Nanobody design against a GIY-YIG nuclease family protein

The target is a GIY-YIG nuclease family protein from Ulvibacterium marinum, possibly a single domain of it: MTLPYAVYILKCANGQYYTGFSANLEKRLNAHQNGEVHFTKDKLPFQLVHVSYFVDKKKAYDFERYLKSGSGIAFRNKRLV

The starting nanobody, numbered sequentially like the target: QVQLVESGGGLVQAGGSLRLSCAASGSISSNSAAGWYRQAPGKQRELVATISKNGKENYADSVKGRFTISRDNAKNTVYLQMNSLKPEDTAVYYCRHAVSENYIFYAYWGQGTQVTVSS

Folding the sequences together gives this model.
Amino acid sequence: MTLPYAVYILKCANGQYYTGFSANLEKRLNAHQNGEVHFTKDKLPFQLVHVSYFVDKKKAYDFERYLKSGSGIAFRNKRLV
Amino acid sequence: QVQLVESGGGLVQAGGSLRLSCAASGSISSNSAAGWYRQAPGKQRELVATISKNGKENYADSVKGRFTISRDNAKNTVYLQMNSLKPEDTAVYYCRHAVSENYIFYAYWGQGTQVTVSS
């Protein structure tokens, strides 16, 4: 059993990181792998390097937004990847 | 190293049928997901059909009821049966295998096979 909302980080083949949100992580990872997400479509292989799960959808969205900010990127680099 | 070899393309009249094959070599496991994509001249590559490692199929609306994807895990081969072909199905068809291992997600592509449907 997992919590319903995931915030995840992919490490792309070019060394860049992608941060995303999903209510169905397996389906979302398949979309990335199939080239259906613009940022990652030409950067395979990628590695799933972090997932945080939330009960509260708003907190998941807020965390995704934080991780995309300047301070959030510093936090990600030091603590998550 | 995984290599994909497509075959079965060619020239066919509208209303006809073709069966594409995609044989995988190397260490690809039967636990891969596979698919067929196509690209017509001047257009972006588009999804045609996929089959998951569990055998679940998905089709683009433009080919539903006419195309059938299948796989033979013993031969490491994926098929696309194309019936009731139309001139708008003319494209280079690409096979793709999606593999994951240790949370790393790979995609392998074939070189493509031409399908031409004449009116």

Every structure and binding outcome described here comes from computational prediction, not from measurement.

The first step, K53T/A107E, is predicted to impair binding severely. In the starting nanobody, which serves as the parent sequence, K53 in CDR2 has no stable contact and A107 in CDR3 only grazes target Q33 and L44. The variant cannot be placed reliably on the target, and these sparse contacts do not explain why.

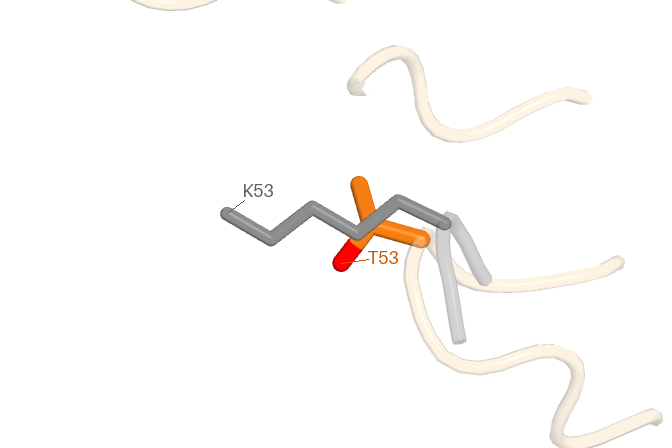
K53T overlaid on the parent pose with no target residue in range, in a scheme where old side chains are gray, new ones orange and target residues blue. Each close-up shows one of several predicted models, with close polar atoms joined by dashes; some don't hold up in repeat predictions, and the text doesn't count them.

As a result of R96H/N102Y, predicted affinity holds. R96 in CDR3 hydrogen-bonds to target N34 and the backbone of Q33, whereas the shorter histidine only rests against N34. Y102 gives up the faint touch that N102 makes on target Q47. The arginine's hydrogen bonds appear dispensable, but the parent sequence stays.

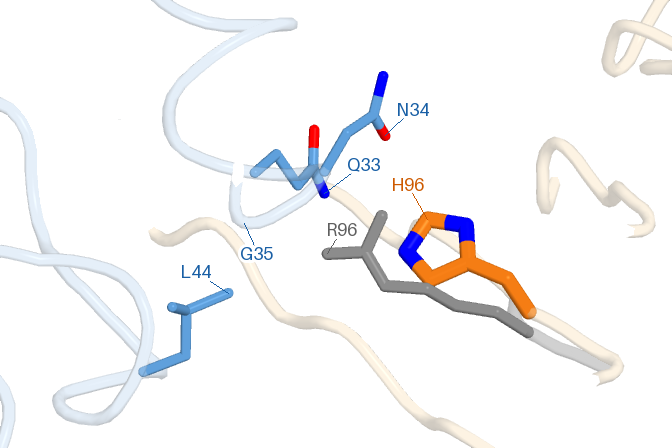
R96H beside target Q33, N34, G35 and L44.

For the S100R/A107F variant, the predicted verdict is a much poorer binder. Two small CDR3 residues that skim target Q33 become bulky, and no reliable pose emerges. Crowding is possible, but neither mutation can be singled out.

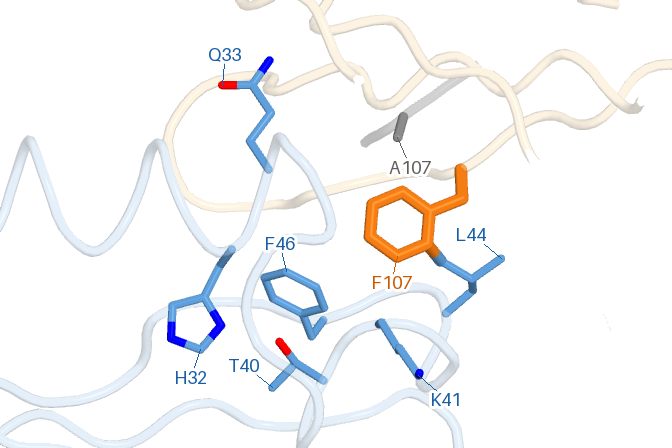
A107F with target H32, Q33, K41, L44 and F46.

Introduced into the parent sequence, A33P/V99L/I104T produces a large loss in predicted binding. Binder A33 in CDR1 has no stable contact, V99 bonds to target Q33 through its backbone, and I104 lies against target Q47. The variant has no dependable pose, leaving the cause unresolved.

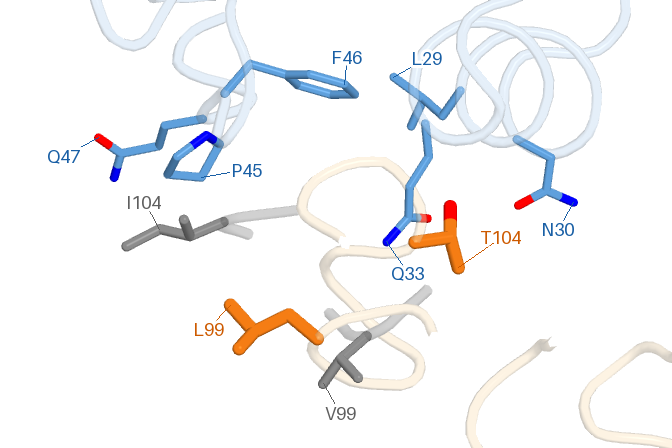
I104T and V99L overlaid on the parent pose, near target Q33 and Q47.

In this binder, V99L/Y106I/A107M reduces predicted binding. Both L99 and I106 keep their backbone hydrogen bonds to target Q33, and I106 still covers target P45. M107 now leans on Q33, while binder R96 stops packing against target N34. A large nonpolar residue at 107 may shift the loop, though the mutations are not separated.

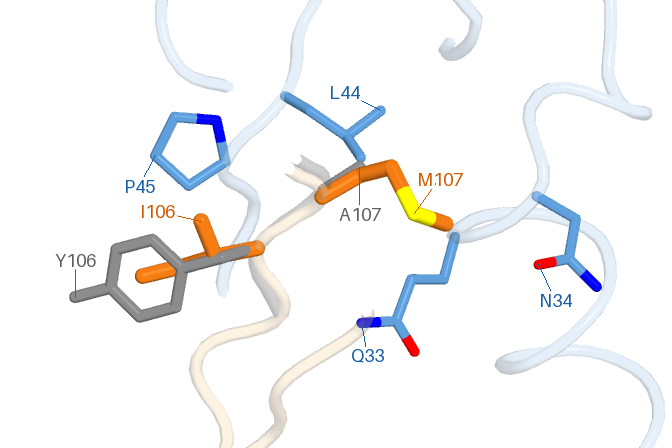
Y106I and A107M with target Q33, N34, L44 and P45.

The next step, K53T/A98T/S100R, is predicted to improve binding. T53 makes a backbone hydrogen bond to target N34, and T98 adds one to target Q33 while keeping the packing that alanine had. The long, positive R100 reaches much further than serine, forming a salt bridge with target E26 and lying along L29.

The contacts around this helical part of the target also rearrange. Binder N31 bonds to target Q33 and binder A33 settles against Q33 and N34, while V99 and Y106 lose their bonds to Q33 and R96 its packing on N34. K53T and S100R each did badly in other company, so context evidently matters. This variant becomes the parent sequence.

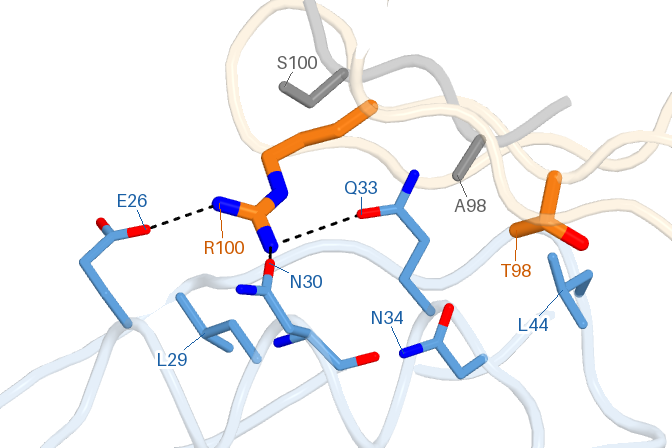
A98T and S100R with target E26, L29, Q33 and N34.

As a result of A33V/V99A/F105E, predicted affinity falls steeply, and no reliable pose remains. Binder A33 fits against target Q33 and N34, and V99 now hardly reaches Q33. F105 in CDR3 rests on target L29, Q33 and F46 and pairs backbones with F46. A charge on that largely nonpolar patch is a plausible cause, although the other mutations may contribute.

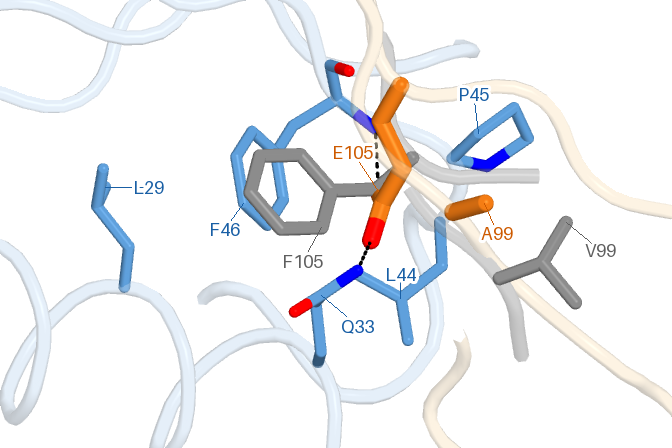
F105E and V99A with target L29, Q33 and F46.

The R100G/Y103H variant is predicted to be a much poorer binder. Glycine gives up both the salt bridge to target E26 and the packing on L29. H103 keeps the backbone hydrogen bond to target L48 but loses tyrosine's packing there, and binder F105 comes away from L29. The backbone pairing alone seems unable to compensate for these side-chain losses.

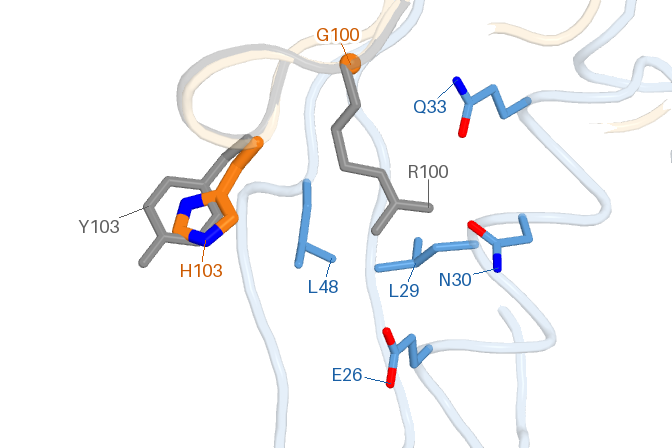
Y103H and R100G with target E26, L29 and L48.

Introduced into the parent sequence, I104T/A107E produces a predicted gain in binding. T104 lies against target Q47 as isoleucine did, and E107 against target L44 as alanine did, so the contacts do not explain the gain. Threonine keeps the branched shape suited to a strand and may be a better neighbor for a polar glutamine. Both mutations, each part of an earlier setback, are carried forward.

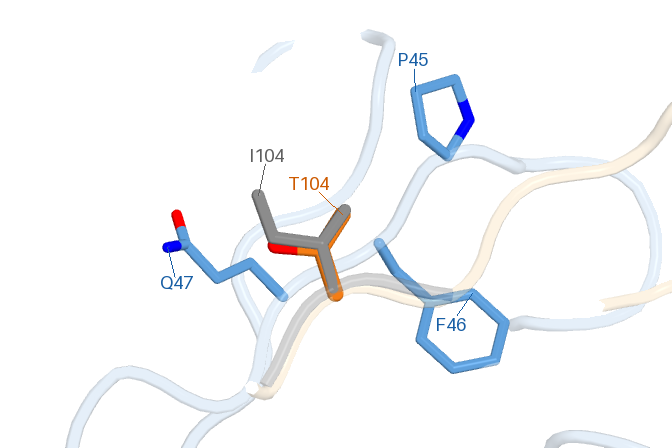
I104T with target P45, F46 and Q47.

In this binder, A33P boosts predicted binding. The alanine by now packs only on target N34, while proline covers both Q33 and N34. Binder T53 shifts its packing from Q33 to N34, and binder N31 loses its bond to Q33. The ring may fill the space better and stiffen CDR1. This gain belongs to a single mutation, which joins the parent sequence.

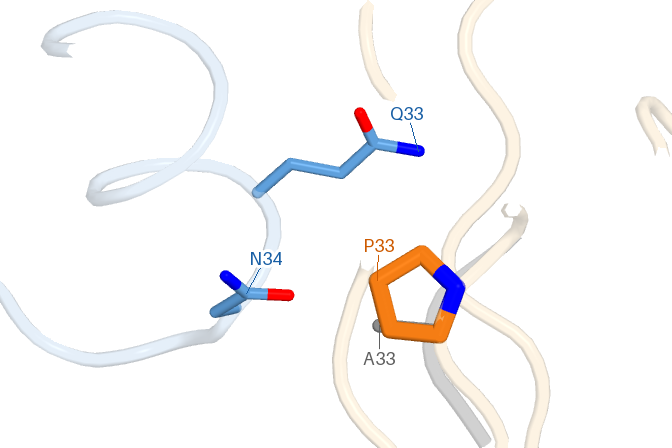
Binder A33P against target Q33 and N34.

S32D/F105V is expected to make little difference to binding. D32 in CDR1 hydrogen-bonds to target Q33, which serine only brushed. The smaller V105 no longer reaches target L29 but retains Q33, F46 and the backbone pairing. Binder R100 picks up packing and a hydrogen bond at L29, and T98 trades packing on Q33 for a bond to its backbone. These changes may cancel, and the parent sequence is unchanged.

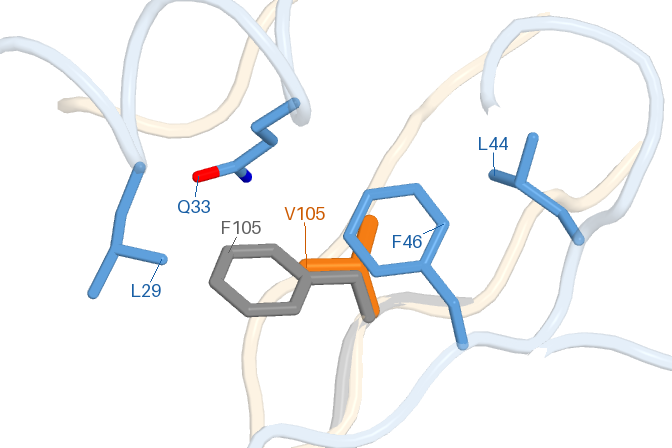
F105V with target L29, Q33, L44 and F46.

As a result of F105P, predicted affinity drops sharply, with no trustworthy pose. Proline removes the aromatic ring that covers target L29, Q33 and F46. It also lacks a backbone NH and distorts strands. Since valine is tolerated alongside D32, disrupted backbone pairing with F46 is the likelier explanation.

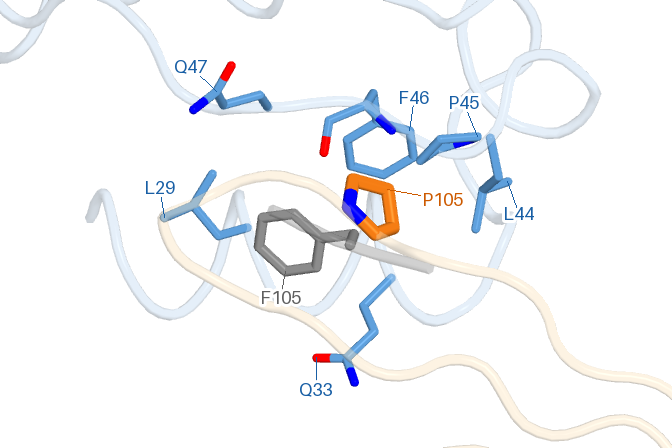
F105P overlaid on the parent pose, near target L29, Q33 and F46.

For the T98S variant, the predicted verdict is a far weaker binder. Serine keeps the backbone hydrogen bond to target Q33 and even adds another bond, but it loses the packing against that residue. Threonine's methyl group apparently supplies a fit or a rigidity that the extra hydrogen bond cannot replace.

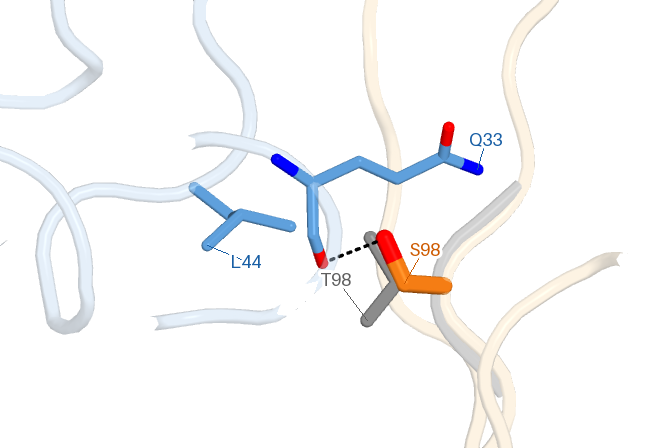
T98S with target Q33 and L44.

Introduced into the parent sequence, T53K produces no net change in predicted binding. Restoring lysine preserves packing on target N30 and the backbone bond to N34, but removes threonine's packing and side-chain bond at N34. The backbone contact thus seems to matter more than the side chain here. T53 is retained.

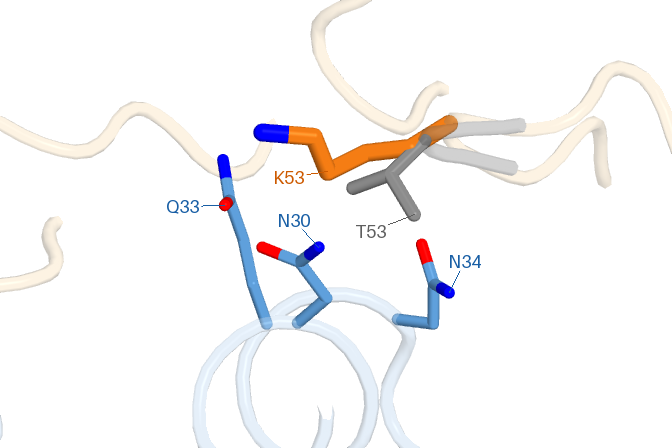
T53K with target N30, Q33 and N34.

In this binder, S52P/R100K/Y103N greatly reduces predicted binding. K100 is still positive but loses the salt bridge to target E26, perhaps for want of arginine's reach. N103 keeps both kinds of contact with target L48. P52, like serine, scarcely meets target N34, yet neighboring T53 loses both bonds to it and binder P33 its packing there. New bonds from R96 and T98 to target Q33 do not make up the difference.

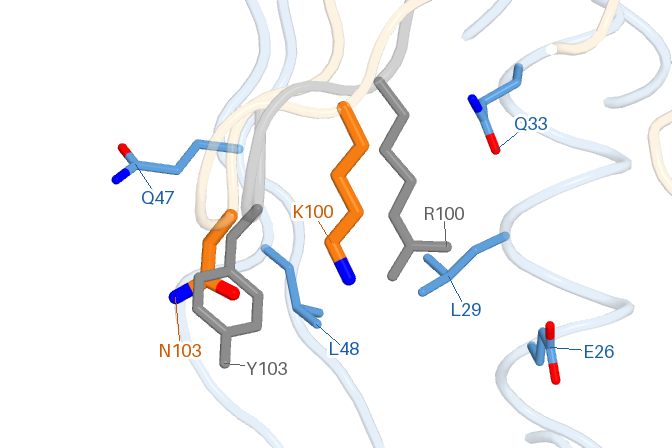
Y103N and R100K with target E26, Q33 and L48.

T104V/F105M is predicted to impair binding. V104 still sits on target Q47, M105 keeps all of phenylalanine's contacts and adds target H32, and binder R100 gains a bond to target Q33. The contacts do not account for the loss. Removing the hydroxyl beside Q47 or replacing a rigid ring with a flexible chain could each play a part.

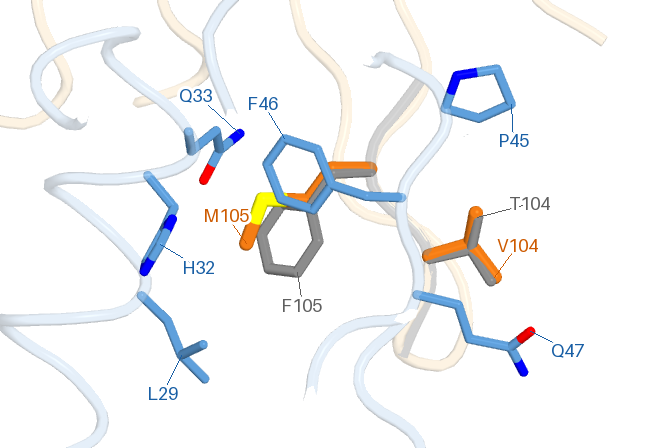
F105M and T104V with target L29, H32, F46 and Q47.

As a result of T98Y, predicted affinity decreases sharply. Tyrosine packs on target Q33 and extends to L44, but the backbone bond to Q33 disappears and binder T53 stops packing on target N34. The ring probably pushes the loop out of place. Together with T98S, this suggests a site with a narrow tolerance for size.

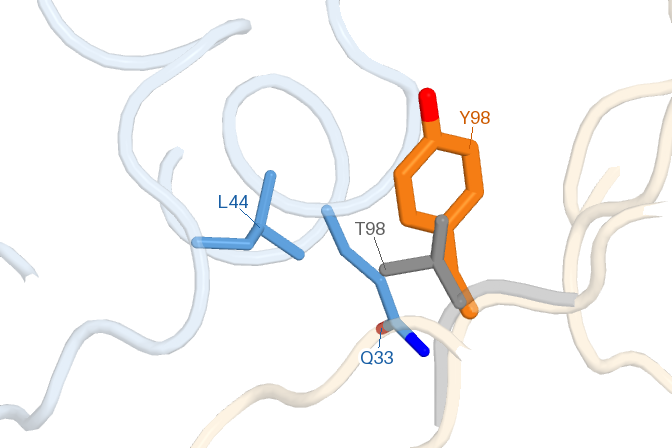
T98Y with target Q33 and L44.

The best design overall carries A33P/K53T/A98T/S100R/I104T/A107E. It has a confidently modelled interface and is predicted to bind far better than the starting nanobody: QVQLVESGGGLVQAGGSLRLSCAASGSISSNSPAGWYRQAPGKQRELVATISTNGKENYADSVKGRFTISRDNAKNTVYLQMNSLKPEDTAVYYCRHTVRENYTFYEYWGQGTQVTVSS

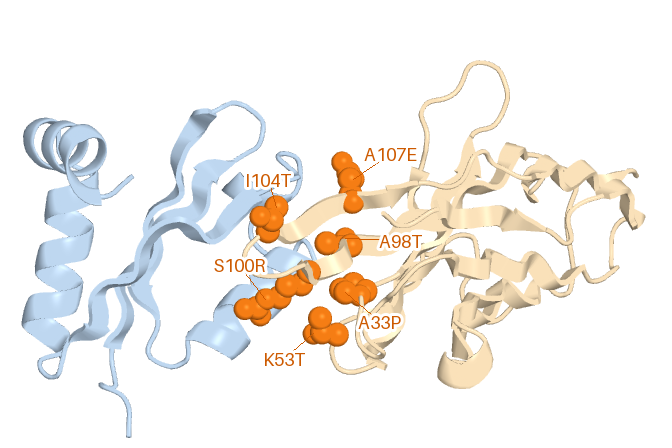
The final complex, with the target pale blue, the binder pale orange and the mutated side chains as orange spheres.

The predictions favor a binder that fits closely around target Q33 and N34 while pairing backbones with the strand at F46 and L48. On the helical side, they favor proline at binder position 33, threonine at 98 and arginine at 100 to reach target E26. Position 53 accepts threonine or lysine, with its backbone bonded to N34.

Along the strand and the adjoining loop, the favored arrangement has Y103 on target L48, polar T104 on Q47, nonpolar F105 over L29 and F46, Y106 on P45 and E107 on L44, although T104 and E107 are supported only as a pair. The clearest things to avoid are proline at 105 and serine or tyrosine at 98. Charge at 105, loss of arginine at 100 and large hydrophobic residues at 107 also look unfavorable, but appear only in combination with other mutations. Extra hydrogen bonds to target Q33 do not by themselves improve predicted binding.